Designing a minibinder against NusB

The target is the bacterial transcription antitermination protein NusB.

Target sequence: MGGTTRKNNPSKKRSWARRCAVQAIYEWQMTAQEPTLIINRFLANEDLNKADPDYFQELVHQIPIHIEAIDLALNPFLSRPLAQVDPVERAILRVGGYELIHCPTLAYRIIINEAVELAKLFGAEQGHRFINGVLDKLAHTVRPAEIKTRS

Starting binder sequence: RRRTLREFEERAERIIALLEKLGYKESDSHQLAISIPVLEAKRVSEEERDQPLSELEQRNVRRGMMFFLRMLRNSPKKRLPPDAFRALAREVR

Predicted complex (target, then binder):
């Protein structure tokens, strides 16, 4: 009998989906394999047990399609080209950038916090500060109304 | 001095050997292989293996190898024990 209990913590499942997506986008950056092939490998290996699988597939499918726009939006806030940014941090920026631009129902503070946590988990020392700085500046560009109401 | 691809390949091989002793399968090392392109590299000549990597290339390889180890440490399926993580991380340096 389904009571009033909601399914398990959907924001935690989305956090796991972002974690897996960073891994998949890193793989895409290094190999240029088709995103569908990468997605299918994650599904076949059961790597998504804790993750929202639909959100993972959205991220890995859509980020390469929108890559030119995502990179264009990020570039003004980088001191060097994205190709010279550490590949793990590059993947994190591309996931966070996609969410800021294409996921208006996600609050920008959630997006940035998730990216910073991924940078703490996987990035170099101080990489999370770099990620935070870049995505905060991007949020001011693409989410100005949301930022004003937060003051 | 700059390390060569061969030197990173040797360290990755030691990491893979240690992981196999811990019960990891060869498929579990997939992401380590893509961090160092030459691990799949029946395609890489002996001359290329001895080319010094640029400073940026070395940094990217080390960070990719550490990313792999951190993914294993935090894996929900088969978590890498802390002592094993530290031993493997020493090979990345």
């Amino acid at each position: 009998m389904g009571g009033t209990t909601r399914k398990n913590n959907p924001s935690k499942k989305r956090s796991w989906a972002r974690r897996c997506a960073v891994q998949a986008i890193y793989e895409w950056q290094m190999t240029a394999q088709e995103p569908t092939l990468i997605i299918n490998r994650f599904l076949a290996n059961e790597d998504l047990n804790k993750a929202d699988p639909d959100y993972f597939q959205e991220l890995v499918h859509q980020i390469p399609i929108h890559i030119e726009a995502i990179d264009l939006a990020l570039n003004p806030f980088l001191s060097r080209p994205l190709a010279q940014v550490d590949p793990v941090e590059r993947a994190i920026l591309r996931v966070g950038g996609y969410e800021l631009i294409h996921c208006p129902t996600l609050a920008y503070r959630i997006i940035i916090n998730e990216a910073v946590e991924l940078a703490k988990l996987f990035g170099a020392e101080q990489g999370h500060r770099f990620i935070n700085g870049v995505l905060d500046k991007l949020a001011h560009t693409v989410r100005p109304a949301e930022i004003k109401t937060r003051s | 001095r700059r390390r060569t691809l061969r030197e990173f390949e040797e360290r990755a091989e030691r990491i893979i050997a240690l992981l196999e002793k811990l019960g990891y399968k060869e498929s579990d090392s997939h992401q380590l292989a893509i961090s160092i392109p030459v691990l799949e590299a029946k395609r890489v000549s002996e001359e290329e293996r001895d080319q010094p990597l640029s400073e940026l290339e070395q940094r990217n390889v080390r960070r990719g190898m550490m990313f792999f180890l951190r993914m294993l440490r935090n894996s929900p399926k088969k978590r890498l024990p802390p002592d094993a993580f530290r031993a493997l991380a020493r090979e990345v340096r």

Structures and outcomes alike are computational: a prediction, not an assay, decides each result.

1. In the starting binder, R63 forms a salt bridge with target D86 and touches A124, while binder M71 lies against target Q23 and F122. What is the verdict on R63H with M71I: tighter, looser, or the same?

Result: Predicted binding is much tighter, and this design becomes the template, the running best on which edits are made. H63 hydrogen-bonds to target D86 and the backbone of F122 and A124, also touching V88 and G123. I71 keeps methionine's partners, and binder S35 gains target Y26. Histidine's close fit to the target loops may explain the gain, though neither edit is tested alone.

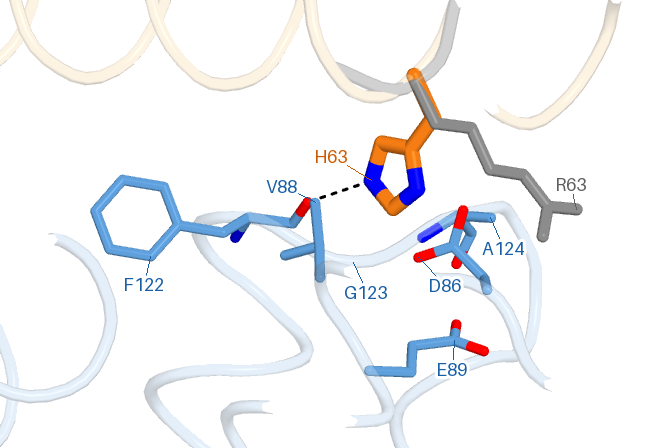
R63H near target D86, V88, F122 and A124, with the old side chain gray, the new one orange and target residues blue. Here and below, any dashes link polar atoms that lie close in one sampled model; the discussion ignores those that don't recur across predictions.

2. Binder N60 rests on target P87, and binder G64 grazes target Y26. How do N60D and G64L alter the interaction?

Result: The modelled interaction is greatly diminished, and the template stays. No reliable pose emerges. Leucine may not fit where glycine sits, but this round cannot separate the edits.

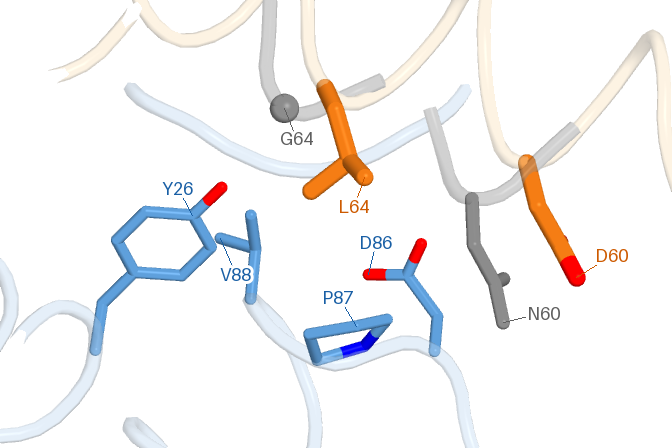
N60D and G64L near target Y26, D86, P87 and V88.

3. Binder R70 leans on target F122, and binder K77 brushes target N45 and N49. Do R70Q and K77Q make a better or a worse binder?

Result: Neither; predicted binding stays comparable, and the template stands. Q70 keeps target F122, Q77 hydrogen-bonds to the target's E46 backbone, and binder S35 loses target Y26. Neither positive charge appears essential.

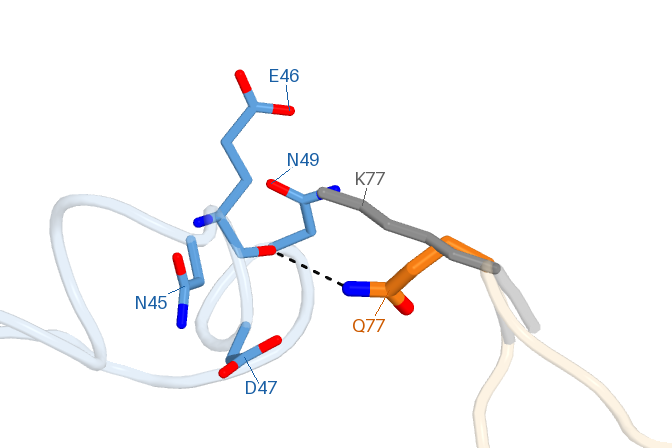
K77Q near target N45, E46, D47 and N49.

4. How would you describe the impact of R70K alone, which replaces the binder arginine lying against target F122?

Result: Negligible, by prediction, so R70 remains. K70 still touches target F122 and hydrogen-bonds to the G123 backbone, while binder S35 and F67 lose target Y26 and V22, respectively. Several long polar side chains seem to serve here.

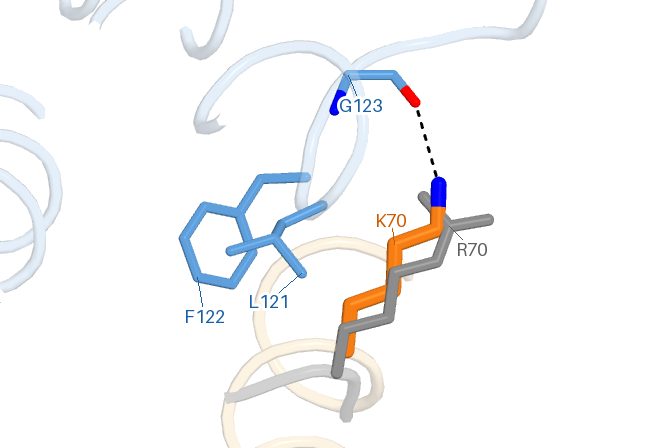
R70K near target L121, F122 and G123.

5. Binder H63 hydrogen-bonds to target D86, F122 and A124, while binder K77 skims target N45 and N49. Is binding tighter, looser, or the same with H63R and K77G?

Result: Looser, as computed, and both edits are dropped. R63 regains its salt bridge with target D86 but lacks histidine's backbone bonds, and G77 makes no lasting contact. Since position 77 tolerates glutamine, losing histidine is the likelier cause.

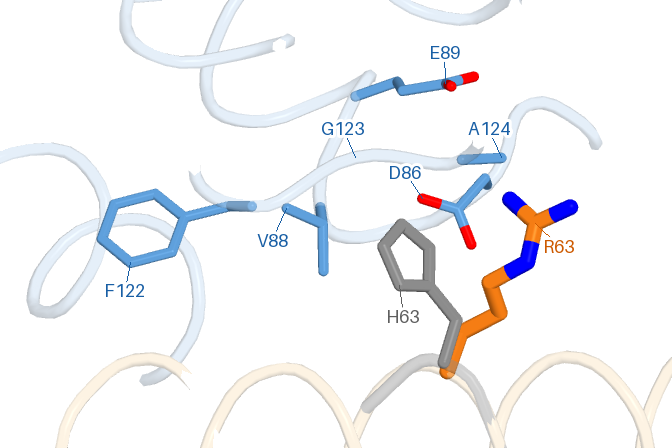
H63R near target D86, V88, F122 and A124.

6. Binder H63 links target D86 to the F122–A124 backbone, and binder I71 meets target Q23 and F122. What do H63F and I71S do to the interaction?

Result: It is predicted to be sharply diminished, with no dependable pose, so the template holds. Phenylalanine cannot supply histidine's hydrogen bonds, and serine offers less nonpolar surface than isoleucine; either could be responsible.

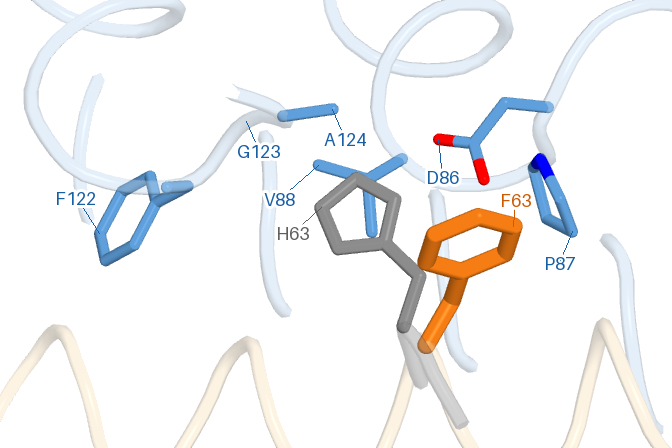
H63F near target D86, V88, F122 and A124.

7. Binder F67 nestles among target V22, Q23, Y26, V88 and F122, and binder loop residue P76 touches target W16 and K50. Would F67N with P76A give a better or a worse binder?

Result: A far worse binder is predicted, and the template stays. The variant has no trustworthy placement. Small, polar asparagine probably suits this largely hydrophobic pocket poorly, although losing proline may contribute.

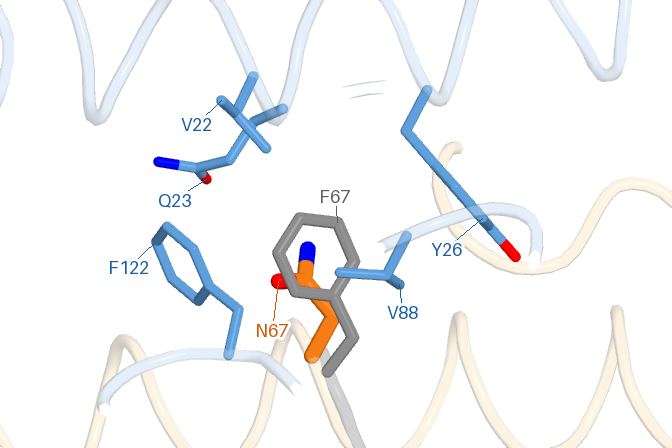
F67N among target V22, Q23, Y26, V88 and F122.

8. I34, on binder helix 2, contacts target T31, while I71, on binder helix 4, contacts target Q23 and F122. What impact do I34N and I71V have?

Result: Strongly negative, by prediction, so neither is kept. N34 only grazes target E27, M30, T31 and Q33, whereas V71 retains its partners and binder A41 gains target T31. Lost nonpolar packing at position 34 is a plausible cause, though valine's smaller size could also matter.

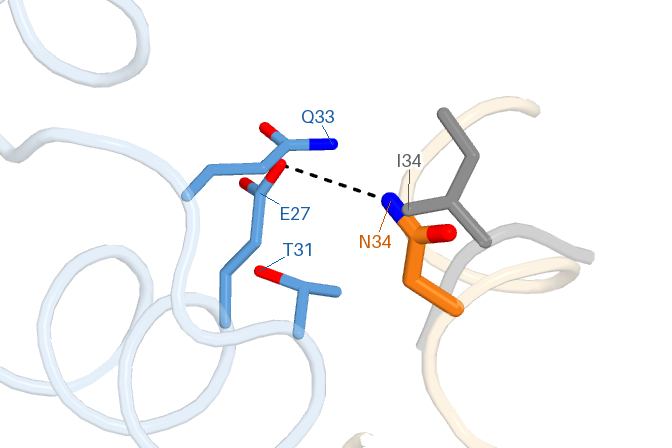
I34N near target E27, T31 and Q33.

9. Binder F67 occupies the pocket around target Y26 and F122, and binder K77 lightly touches target N45 and N49. What is your verdict on F67Y with K77A?

Result: Much looser binding is expected, and the template is unchanged. No pose is reliable. Given the earlier tolerance at position 77, the likelier problem is burying tyrosine's added hydroxyl.

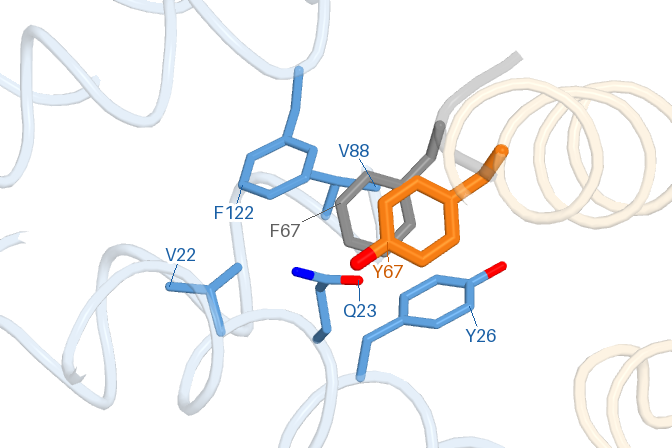
F67Y among target V22, Q23, Y26, V88 and F122.

10. Binder L39 lies against target M30, and binder F67 sits in the target's Y26/F122 pocket. How do L39Q and F67L change the interaction?

Result: The computed interaction is greatly diminished, with no convincing pose, and both edits are discarded. Leucine lacks phenylalanine's broad aromatic face, and glutamine makes a hydrophobic contact polar; both may cost packing.

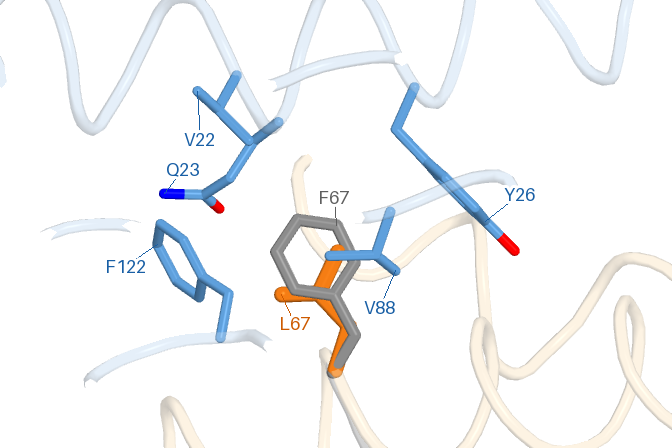
F67L among target V22, Q23, Y26, V88 and F122.

11. On binder helix 2, P37 touches target M30, while binder V38 has no consistent target contact. Do P37A and V38S make this a better or a worse binder?

Result: A better binder is predicted, and it becomes the template. Both new residues brush target M30. Binder I34 gains packing against that methionine and binder R70 bonds to the target's F122 backbone, while binder H63 loses that bond and its contact with target V88. Removing a helical proline may let the helix settle differently, but serine's share is unknown.

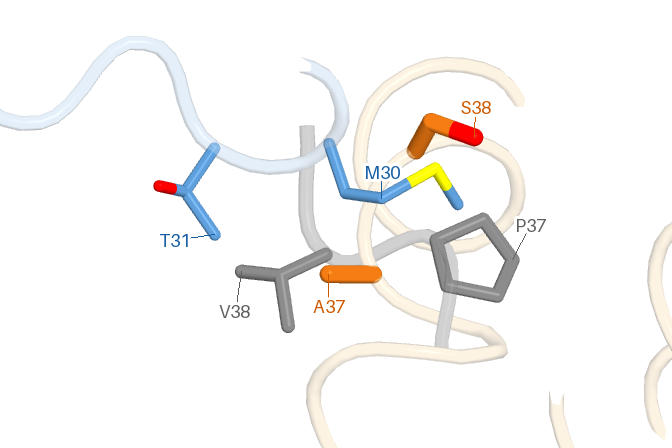
P37A and V38S near target M30 and T31.

12. Binder L56 rests against target Q84, and binder F67 fills the pocket beside target Y26 and F122. How would you describe the impact of L56H with F67V?

Result: Strongly negative in the prediction, with no reliable pose; the template stays. Valine is probably too short for the pocket, though histidine at position 56 may also hurt.

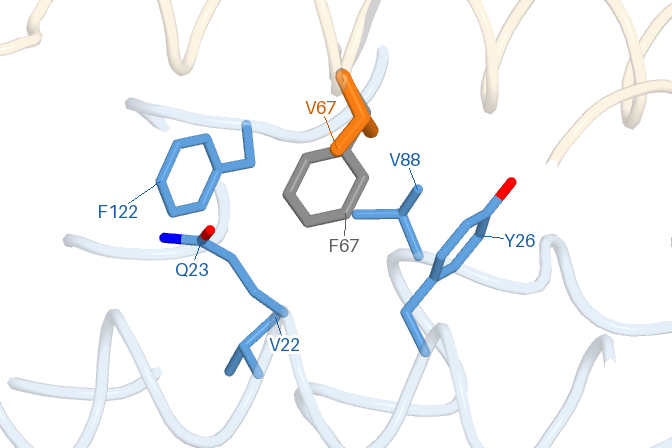
F67V, laid onto the earlier design's pose, among target V22, Q23, Y26, V88 and F122.

13. Binder N60 sits against target P87. Is binding tighter, looser, or the same with N60D alone?

Result: Tighter, as modelled, and D60 joins the template. It still touches target P87, and binder R59 gains a hydrogen bond to the target's Q84 backbone. Yet like charges approach, D60 near target D86 and binder R59 near target R80, so the contacts do not fully explain the gain. G64L now looks the likelier cause of round 2's loss.

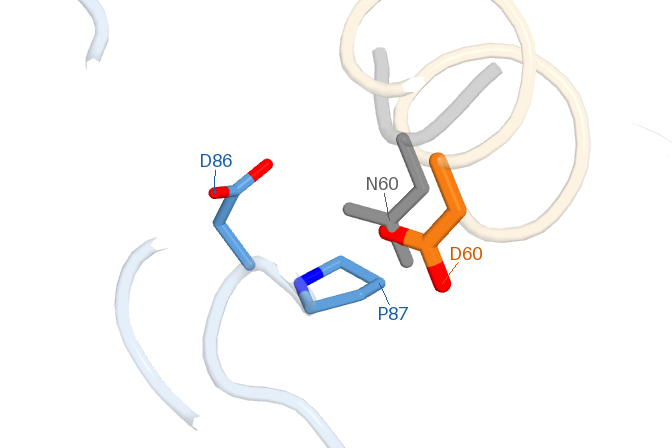
N60D near target D86 and P87.

14. Binder L56 contacts target Q84, and binder N74 skims target W16, R19 and L121. How do L56T and N74W alter the interaction?

Result: The predicted interaction is greatly diminished, so the template holds. W74 presses against target L121, but T56 has no stable contact. Binder R59 loses its bond to target Q84, and binder K77 its salt bridge with target E46. Either lost leucine packing or tryptophan's bulk might shift helix 4.

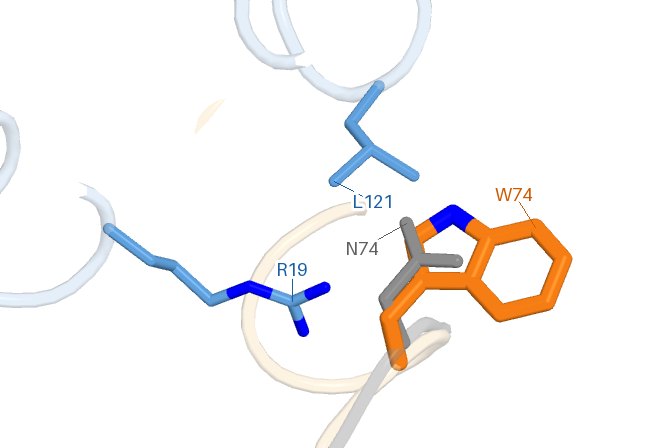
N74W near target R19 and L121.

15. Binder I34 spans target Y26, E27, M30 and T31, while binder S35 grazes target Y26 and M30. Do I34V and S35F yield a better or a worse binder?

Result: A much worse one, by prediction, and neither edit is kept. V34 retains only target E27 and T31, although F35 reaches target M30 and binder K77 pairs with target D47. Valine's shorter reach or crowding by phenylalanine could explain the loss.

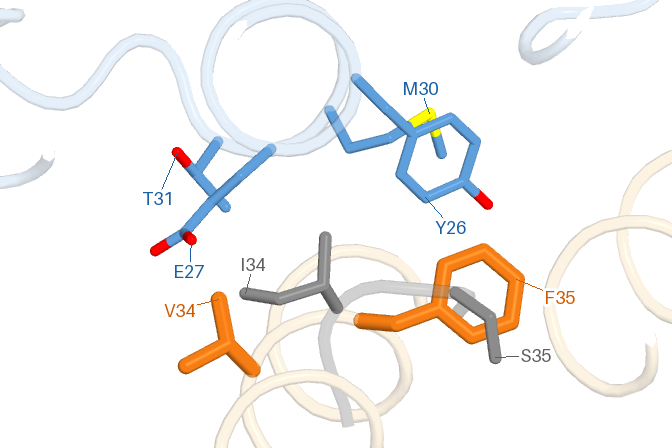
I34V and S35F near target Y26, E27, M30 and T31.

16. What is the impact of L56R, which replaces the binder leucine resting on target Q84?

Result: Negative, as computed, so L56 stays. R56 merely brushes target A83, and binder R59 loses its bond to the target's Q84 backbone. Leucine's packing probably steadies this end of the interface.

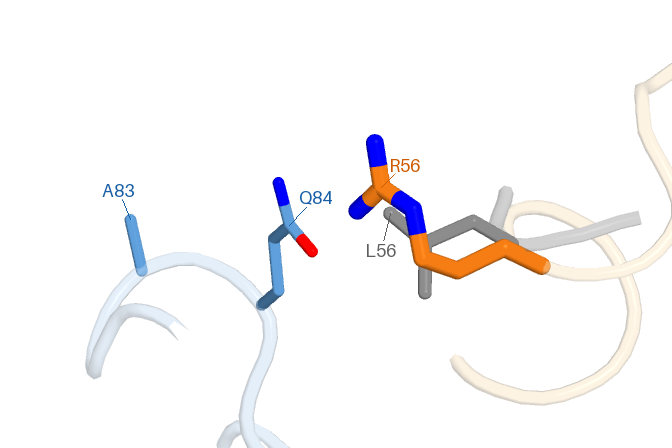
L56R near target A83 and Q84.

The best design, from round 13, carries P37A, V38S, N60D, R63H and M71I, and is predicted to bind far better than the start.

Final sequence: RRRTLREFEERAERIIALLEKLGYKESDSHQLAISIASLEAKRVSEEERDQPLSELEQRDVRHGMMFFLRILRNSPKKRLPPDAFRALAREVR

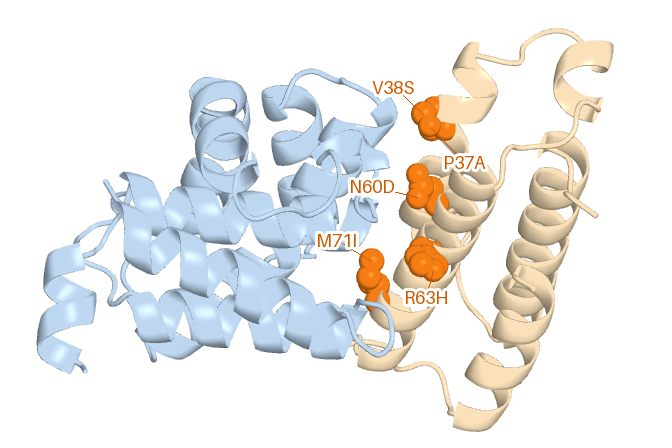
The final complex, with the target pale blue, the binder pale orange and side chains that differ from the start as orange spheres.

The predictions favor an interface carried by binder helices 2 and 4. On helix 4, they favor phenylalanine at 67 against target Y26, V88 and F122, histidine at 63 hydrogen-bonding to target D86, isoleucine at 71 against target Q23 and F122, leucine at 56 on target Q84, and aspartate at 60 beside target P87. On helix 2, they favor isoleucine at 34 across target Y26, E27, M30 and T31, with small residues at 37 and 38. Binder positions 70 and 77 appear to accept other long polar side chains.

The predictions argue against replacing binder F67, H63 or L56, shrinking binder I34, or adding bulk at binder positions 35, 64 and 74. Apart from L56R, these warnings rest on paired edits, so each position's share remains an inference.